# A nanobody loop against a ribonuclease P protein

A surface rich in arginine and lysine poses a chemical problem: its long, charged side chains are well served by water, and a binder must repay whatever hydration it strips away. Such a site was presented by the ribonuclease P protein component of an unclassified gammaproteobacterium, where a basic strand lay near a helix. The binder was a nanobody of 119 residues. All structures and binding effects described here were computed, not measured, and may be mistaken.

Target sequence: MPVTEDFPRAARLLRPSEFRRVFACRKVRQNRLFRIHLAPPPGPVKAGSARIGLAIARRAVRHAHDRNRIKRTVRESFRRRRGRVLPGDYVVTANPAAATASPTELRAALDHLWQSLELK

Starting nanobody sequence: QVQLQESGGGLVQAGGSLRLSCAASGSLSGLNKMGWYRQAPGKLRELVAAIKTSGGINYADSVKGRFTISRDNAKNTVYLQMNSLKAEDTAVYYCNAEFEEDGITDMYWGQGTQVTVSS

Predicted starting complex, target first:
């Protein structure tokens, strides 16, 4: 849908092979609420070429409405920062503590991780 | 950038010994601990042994008394001495390095080295 022009299809990881590539790079950055798996970009590098995939497991967050709320929060935090983070592919998963975190806590934890990945 | 270089895996008879090595290089500021995990077919990856930069050591119950983790700080290398090996120790062994700063943990993994214990 064109509603995502600030978050184009090219900024999303959609195929299972794309997720597998990120997981295979064996690099993770995490805090109490979230884990971000990292991979270098698969092709030529441009500023703002960061992409995101979401893998919020039922094991970590039992209820679908909570998973959807967390997914929306993750997408929004990335959308605000994608132009500044290092080029690469990122897969975000949730730690169990995220299931009971407030919206403010979720946003702060994500901002903390994204800021640590910004170009300086 | 951090690189982990693993060595020492292989085939060994039950009751035998192996020594695994993992050398860390690159930007090592903030290194908090290094250690070994293992994963057998059909099982989850599990901690085997870890050693903190502060000196604290942790072992899985299943390897206590048989495995010893140690660290050469000058070389940024950890070793896993594995004695009295059993068939159930057969797995891919992965080196892990954790870096911690301001509530964020960076984790790096090695490619893994196969350990196979024959009876």
């Amino acid at each position: 849908m064109p509603v995502t022009e600030d978050f184009p299809r090219a900024a999303r990881l959609l195929r299972p092979s794309e997720f597998r590539r990120v997981f295979a790079c064996r690099k993770v950055r995490q805090n109490r609420l979230f884990r971000i798996h990292l991979a270098p970009p698969p092709g030529p590098v441009k500023a703002g070429s960061a992409r995101i995939g979401l893998a919020i497991a039922r094991r970590a967050v039992r209820h679908a409405h909570d998973r959807n709320r967390i997914k929306r929060t993750v997408r929004e935090s990335f959308r605000r920062r994608r132009g500044r983070v290092l080029p690469g592919d990122y897969v975000v998963t949730a730690n169990p503590a995220a299931a009971t975190a407030s919206p403010t806590e979720l946003r702060a934890a994500l901002d903390h991780l994204w800021q640590s990945l910004e170009l300086k | 950038q951090v690189q982990l270089q693993e060595s020492g895996g292989g085939l060994v008879q039950a009751g035998g010994s192996l020594r695994l090595s993992c050398a860390a290089s690159g930007s090592l500021s903030g290194l908090n601990k290094m250690g070994w995990y293992r994963q057998a077919p059909g099982k989850l990856r599990e901690l085997v042994a870890a050693i903190k930069t502060s000196g604290g050591i942790n072992y899985a119950d299943s390897v206590k008394g048989r495995f010893t983790i140690s660290r050469d700080n000058a070389k940024n290398t950890v070793y896993l001495q594995m004695n009295s090996l059993k068939a159930e120790d057969t797995a891919v062994y992965y080196c892990n390095a954790e870096f911690e700063e301001d509530g964020i943990t960076d984790m790096y993994w090695g490619q893994g080295t196969q350990v196979t214990v024959s009876s």

Residues are numbered sequentially along each chain, without an antibody numbering scheme. At the start, the nanobody's third complementarity-determining loop (CDR3) ran along the target strand from Lys27 to Gln30 and also reached the helix bearing His112. Framework residues just beyond the loop met the target's Arg26.

Each mutant was compared with the template, the best design up to that point, and mutations were carried forward only when a mutant became the new template. All mutated positions lay in the nanobody's CDR3.

## Mutant 1

Phenylalanine in place of Ile104, with valine in place of Met107, gave a far better predicted binder, which became the template. Ile104 had rested against the target's Arg29, His112 and Leu113, whereas phenylalanine lay against Arg29 and Ser116. A flat ring can cover an arginine side chain and interact favorably with its charge.

Valine, a good strand former, kept the main-chain hydrogen bond to the target's Val28, while side-chain packing moved from Val28 to Gln30. The binder's Tyr108 gained a hydrogen bond to the target's Lys27, and its Gly110 lost one to Arg26. Neither mutation could be credited alone.

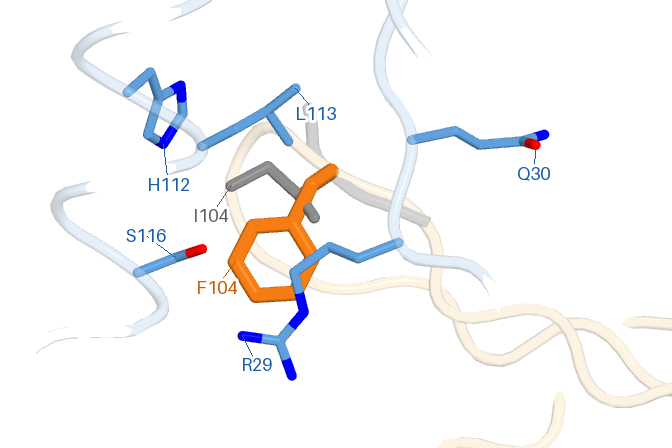
Phenylalanine (new, orange) in place of Ile104 (old, gray), with the target's Arg29, His112, Leu113 and Ser116 in blue. Dashes in these pictures mark polar contacts in a single prediction; the text counts only contacts that most of the models share.

## Mutant 2

Tyrosine in place of Phe104 was predicted to be helpful and was carried forward. Both rings lay against the target's Arg29 and Ser116, so the contacts did not explain the gain. The added hydroxyl may simply have suited these polar surroundings.

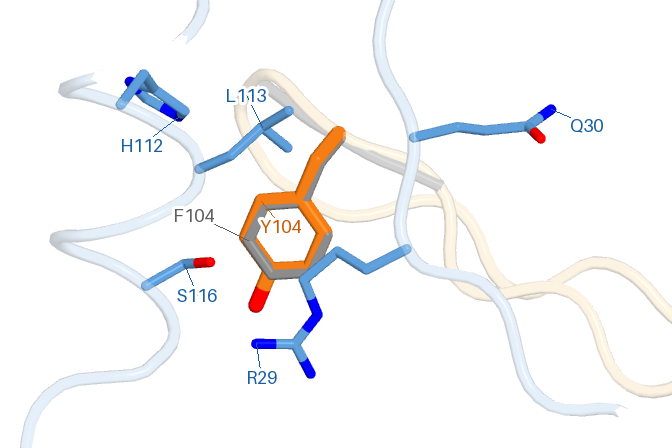
Tyrosine in place of Phe104, near the target's Arg29 and Ser116.

## Mutant 3

Arginine in place of Tyr104 made a much poorer predicted binder. The ring had covered the target's Arg29 and Ser116, and without it the nanobody could not be placed reliably. A positive charge beside Arg29 probably compounded the loss of packing.

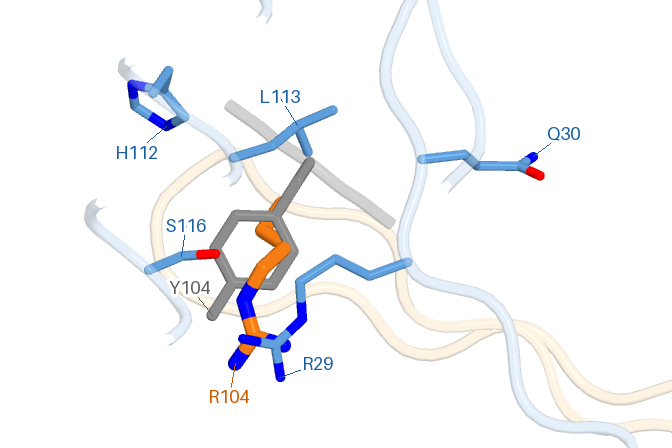
Arginine in place of Tyr104, laid onto the template's pose beside the target's Arg29 and Ser116.

## Mutant 4

Asparagine in place of Gly103 and glutamate in place of Val107 were together predicted to be harmful. Gly103 had grazed the target's Asn31 and His112, and asparagine grazed only Asn31. Glutamate kept the main-chain bond to Val28 and exchanged packing against Gln30 for a hydrogen bond to it and a salt bridge with the target's Arg35. Meanwhile, the binder's Asp102 lost its backbone hydrogen bond to His112. The new polar contacts evidently did not repay the combined costs.

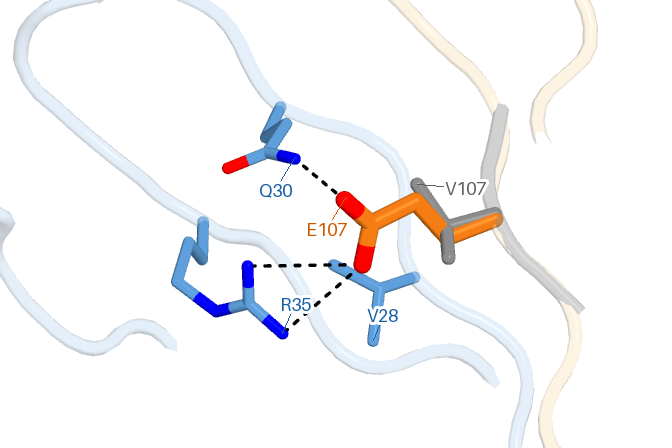
Glutamate in place of Val107, with the target's Val28, Gln30 and Arg35.

## Mutant 5

With glycine in place of Glu101 and threonine in place of Tyr108, the nanobody was a better predicted binder and became the template. Position 101 made no lasting contact with the target before or after. Threonine, like tyrosine, both hydrogen-bonded to the target's Lys27 and lay against it.

The gains appeared elsewhere: the binder's framework residue Val2 formed a backbone hydrogen bond to Lys27, and its Asp106 gained packing against Arg29. A smaller residue at 108 may have let the framework approach, or glycine may have relaxed the loop.

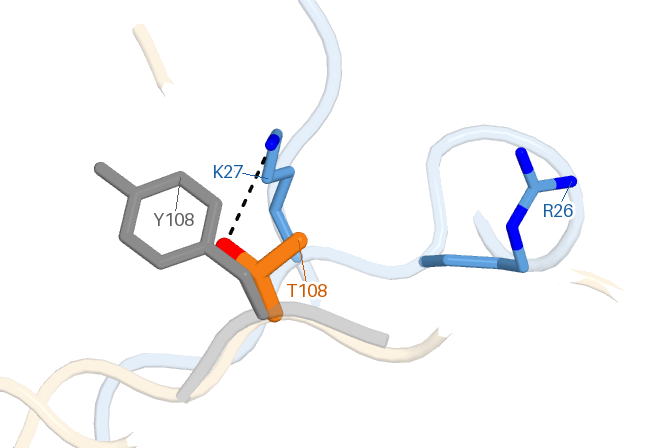
Threonine in place of Tyr108, beside the target's Arg26 and Lys27.

## Mutant 6

Glutamate in place of Val107, combined with tyrosine in place of Thr108, yielded a poorer predicted binder. Glutamate again traded packing against the target's Gln30 for a hydrogen bond and a salt bridge to Arg35. Tyrosine kept both contacts with Lys27, but the binder's Val2 lost its bond to that lysine. This fitted the idea that a bulky residue at 108 held the framework away, without proving it.

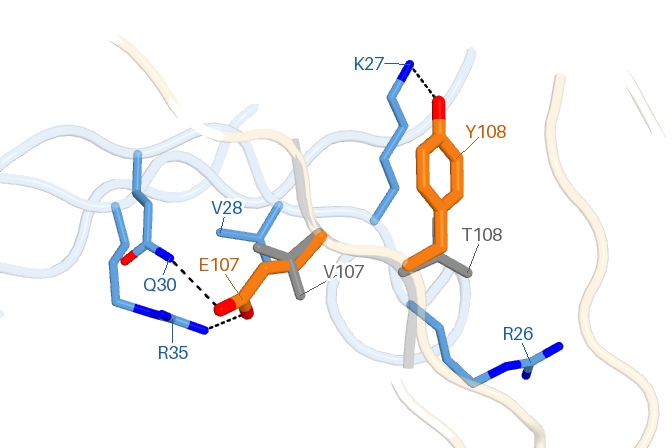
Glutamate in place of Val107 and tyrosine in place of Thr108, with the target's Lys27, Gln30 and Arg35.

## Mutant 7

Serine in place of Tyr104 and asparagine in place of Asp106 were predicted to be very harmful. No dependable arrangement of the complex emerged. Both original residues had lain against the target's Arg29, and the aspartate had formed a salt bridge with it, so that arginine lost an aromatic partner and a countercharge at once.

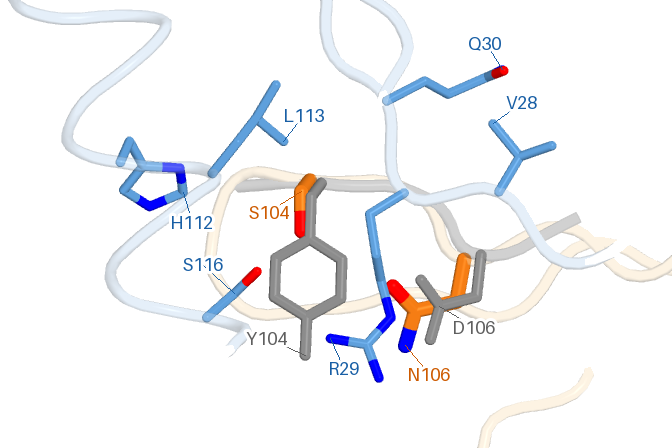
Serine in place of Tyr104 and asparagine in place of Asp106, around the target's Arg29 and Ser116.

## Mutant 8

The mutant carrying asparagine in place of Asp102 and threonine in place of Val107 was a poorer predicted binder. Asparagine preserved the backbone hydrogen bond to the target's His112, though it removed a negative charge near a basic surface. Threonine kept the main-chain bond to Val28 but no longer packed against Gln30. It has valine's shape with a hydroxyl replacing one methyl, which suggested that nonpolar surface mattered here.

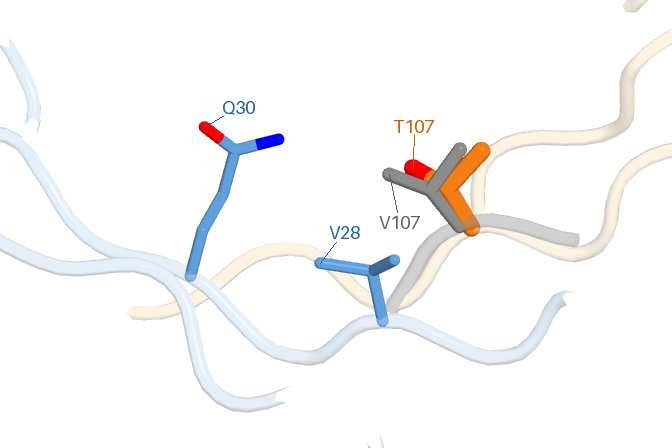
Threonine in place of Val107, next to the target's Val28 and Gln30.

## Mutant 9

Threonine in place of Tyr104, together with isoleucine in place of Val107, was predicted to be harmful. Threonine still touched the target's Arg29 but fell short of Ser116. Isoleucine reproduced valine's contacts with Val28 and Gln30. The missing ring was therefore the likelier cause, although the two mutations were not separated.

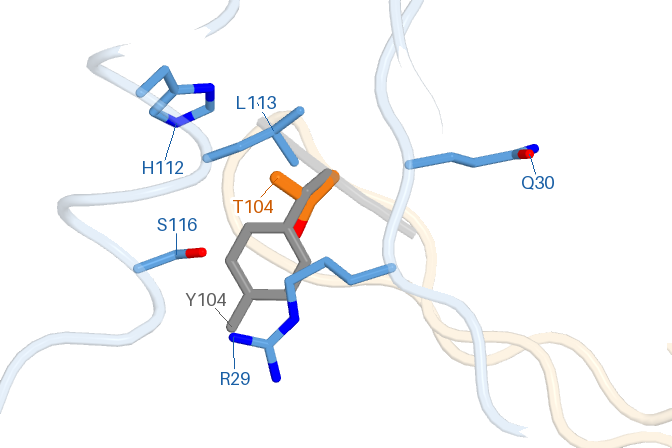
Threonine in place of Tyr104, with the target's Arg29 and Ser116.

## Mutant 10

A far poorer predicted binder resulted from tyrosine in place of Asp102 and phenylalanine in place of Tyr104. Its position on the target was uncertain. Phenylalanine had packed against the target's Arg29 and Ser116 in mutant 1, so suspicion fell mainly on position 102, where a large neutral ring replaced the small acid that had bonded to His112.

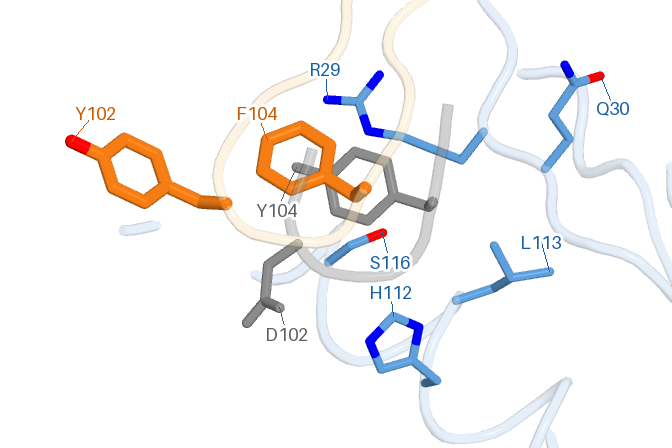
Tyrosine in place of Asp102 and phenylalanine in place of Tyr104, near the target's Arg29, His112 and Ser116.

## Mutant 11

Leucine in place of Thr105 and arginine in place of Asp106 were predicted to be severely harmful. The modelled complex had no settled geometry. Thr105 had paired its main chain with the target's Gln30, and leucine, unbranched at the beta carbon, may have held that conformation less well. Arginine at 106 would have turned the salt bridge with Arg29 into a repulsion.

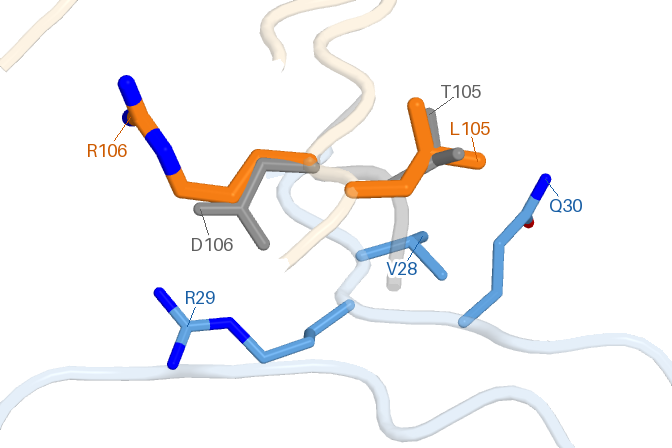
Leucine in place of Thr105 and arginine in place of Asp106, laid onto the template's pose beside the target's Arg29 and Gln30.

## Mutant 12

Arginine in place of Tyr104, now in the template containing Gly101 and Thr108, again gave a much poorer predicted binder. As in mutant 3, the packing against the target's Arg29 and Ser116 gave way to an uncertain placement. The changes elsewhere in the loop had not made this mutation tolerable.

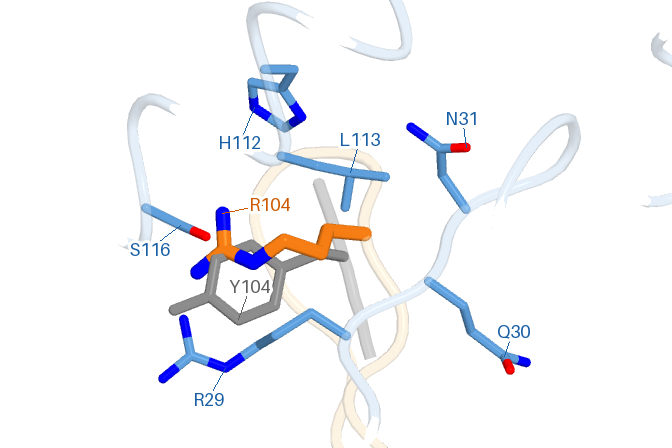
Arginine in place of Tyr104, with the target's Arg29, His112 and Ser116.

## Mutant 13

Alanine in place of Val107 was predicted to be harmful. The main-chain bond to the target's Val28 survived, but a lone methyl group did not reach Gln30. This single mutation showed that valine's side chain contributed, probably through packing and its preference for an extended backbone.

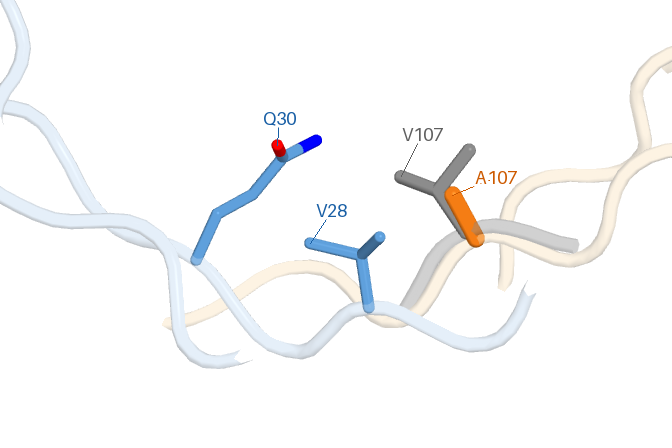
Alanine in place of Val107, beside the target's Val28 and Gln30.

## Mutant 14

With tyrosine in place of both Thr105 and Asp106, the nanobody was a far poorer predicted binder. No convincing binding mode was found. The original pair had supplied a main-chain bond to the target's Gln30 and the salt bridge to Arg29. Two rings removed the charge and may have crowded the strand pairing, so aromatic residues were not automatically useful near this arginine.

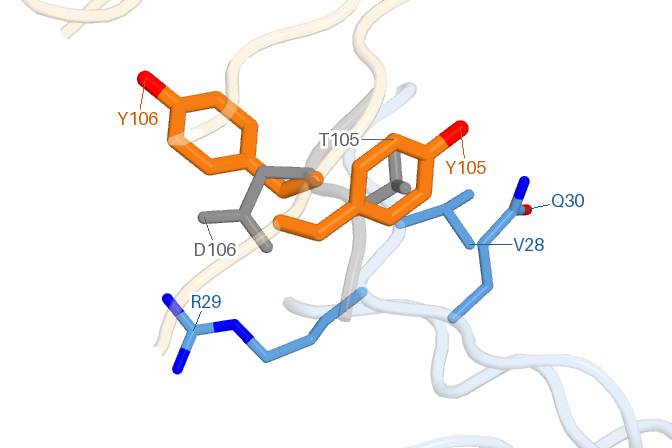
Tyrosine in place of both Thr105 and Asp106, laid onto the template's pose along the target's Val28, Arg29 and Gln30.

## Mutant 15

Serine in place of Tyr104, on its own, was predicted to be very harmful. The nanobody again lacked a trustworthy placement, presumably because serine was too short to span the target's Arg29 and Ser116. A hydroxyl without the ring was insufficient, and this mutation alone could have accounted for the result of mutant 7.

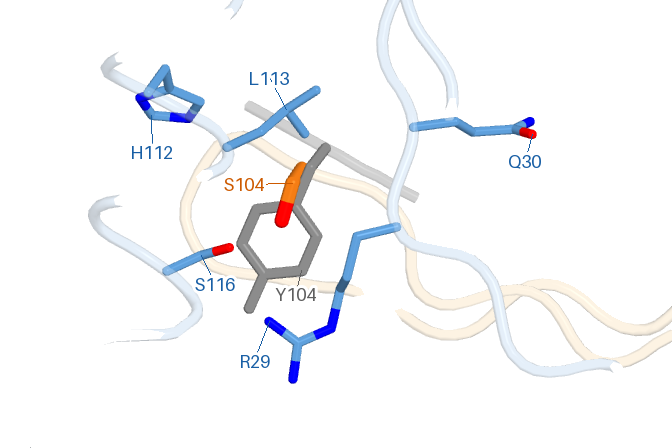
Serine in place of Tyr104, near the target's Arg29 and Ser116.

## Mutant 16

Asparagine in place of Asp102 and threonine in place of Asp106 produced a poorer predicted binder. This time asparagine lost the bond to the target's His112. Threonine replaced the salt bridge and packing at Arg29 with a hydrogen bond, and lay against Lys27.

The binder's Val2 and Thr108 also lost their hydrogen bonds to the target's Lys27, and its Val107 lost its packing against Gln30. Removing two negative charges appeared to loosen the whole interface.

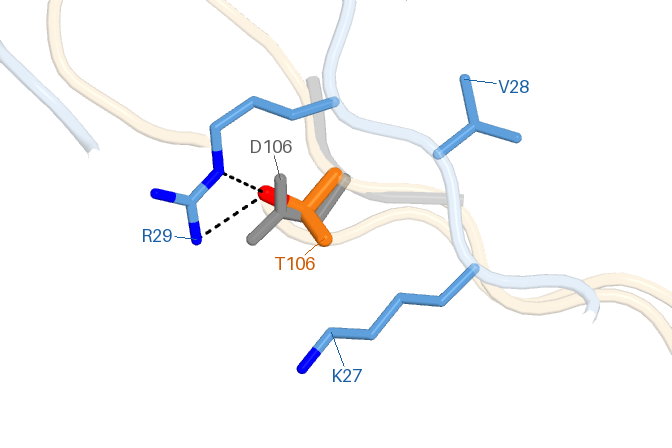
Threonine in place of Asp106, with the target's Lys27, Val28 and Arg29.

## Mutant 17

Asparagine in place of Tyr104, paired with proline in place of Val107, was predicted to be highly harmful. The complex could not be modelled with any certainty. Asparagine offered little of the ring's surface to the target's Arg29 and Ser116. Proline lacks a backbone amide hydrogen and fits strands badly, so it probably disrupted the pairing with Val28.

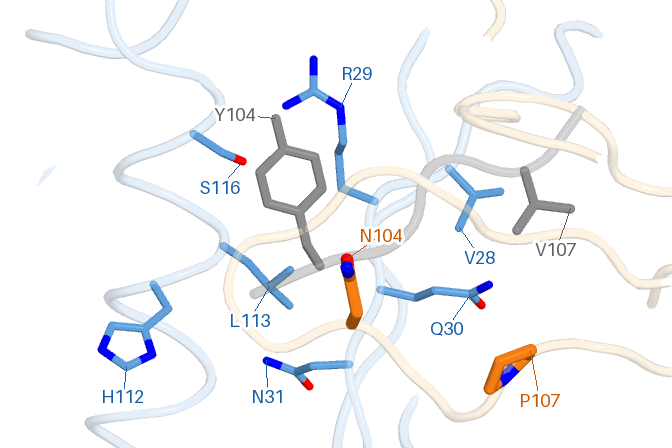
Asparagine in place of Tyr104 and proline in place of Val107, with the target's Val28, Arg29, Gln30 and Ser116.

## Mutant 18

Alanine in place of Tyr104 and isoleucine in place of Thr105 made a much poorer predicted binder. Its orientation on the target was unresolved. Isoleucine kept threonine's beta branch and could in principle have paired with the target's Gln30. Alanine left almost nothing to cover Arg29 and Ser116, making it the more probable culprit.

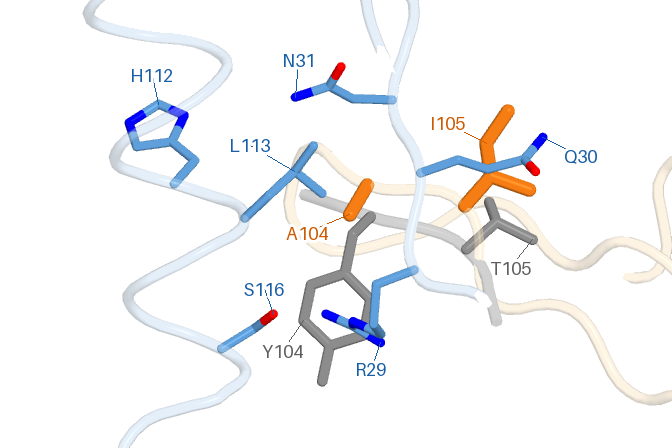
Alanine in place of Tyr104 and isoleucine in place of Thr105, near the target's Arg29, Gln30 and Ser116.

## Mutant 19

Leucine in place of both Tyr104 and Thr105 was predicted to be very harmful. The template's contacts with the target's Arg29, Ser116 and Gln30 gave way to an ill-defined complex. Nonpolar bulk may have been a poor substitute for the ring, but the isoleucine originally at 104 had supported a defined complex, so leucine at 105 may have shared the blame.

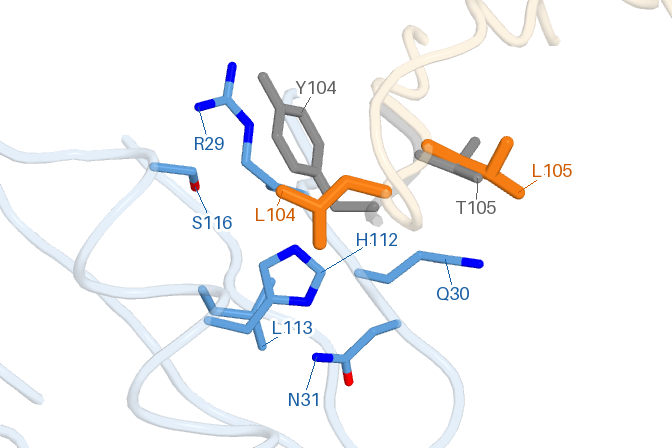
Leucine in place of both Tyr104 and Thr105, with the target's Arg29, Gln30 and Ser116.

## The final design and what the target wanted

The best design was mutant 5, a far better predicted binder than the starting nanobody, with a confidently modelled interface. It carried glycine in place of Glu101, tyrosine in place of Ile104, valine in place of Met107 and threonine in place of Tyr108.

Final nanobody sequence: QVQLQESGGGLVQAGGSLRLSCAASGSLSGLNKMGWYRQAPGKLRELVAAIKTSGGINYADSVKGRFTISRDNAKNTVYLQMNSLKAEDTAVYYCNAEFEGDGYTDVTWGQGTQVTVSS

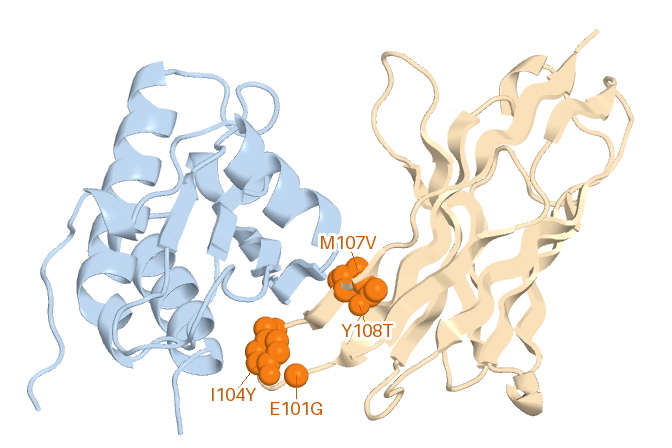
The whole final complex, with the target in pale blue, the binder in pale orange and the side chains that differ from the start as orange spheres.

The predictions favored an extended CDR3 paired with the target strand, through the main chains of the binder's Thr105 and Val107 with the target's Gln30 and Val28. The binder's framework residues Trp109 and Gln111 held the target's Arg26, while its Val2 bonded to Lys27.

The clearest preference was for an aromatic ring at binder position 104, best of all tyrosine, against the target's Arg29 and Ser116. Aspartate at 106 supplied the countercharge to Arg29, and aspartate at 102 was favored beside His112. Position 107 suited a compact, branched, nonpolar side chain against Gln30. Threonine at 108 and glycine at 101 were favored as a pair, and no mutant that replaced Thr105 fared well, although that position was never changed alone.

The predictions argued against small or positively charged residues at 104, loss of the acid at 106, bulk at 102, and alanine, proline or polar residues at 107. An added salt bridge was no guarantee of progress: both mutants that reached the target's Arg35 were poorer predicted binders than their templates.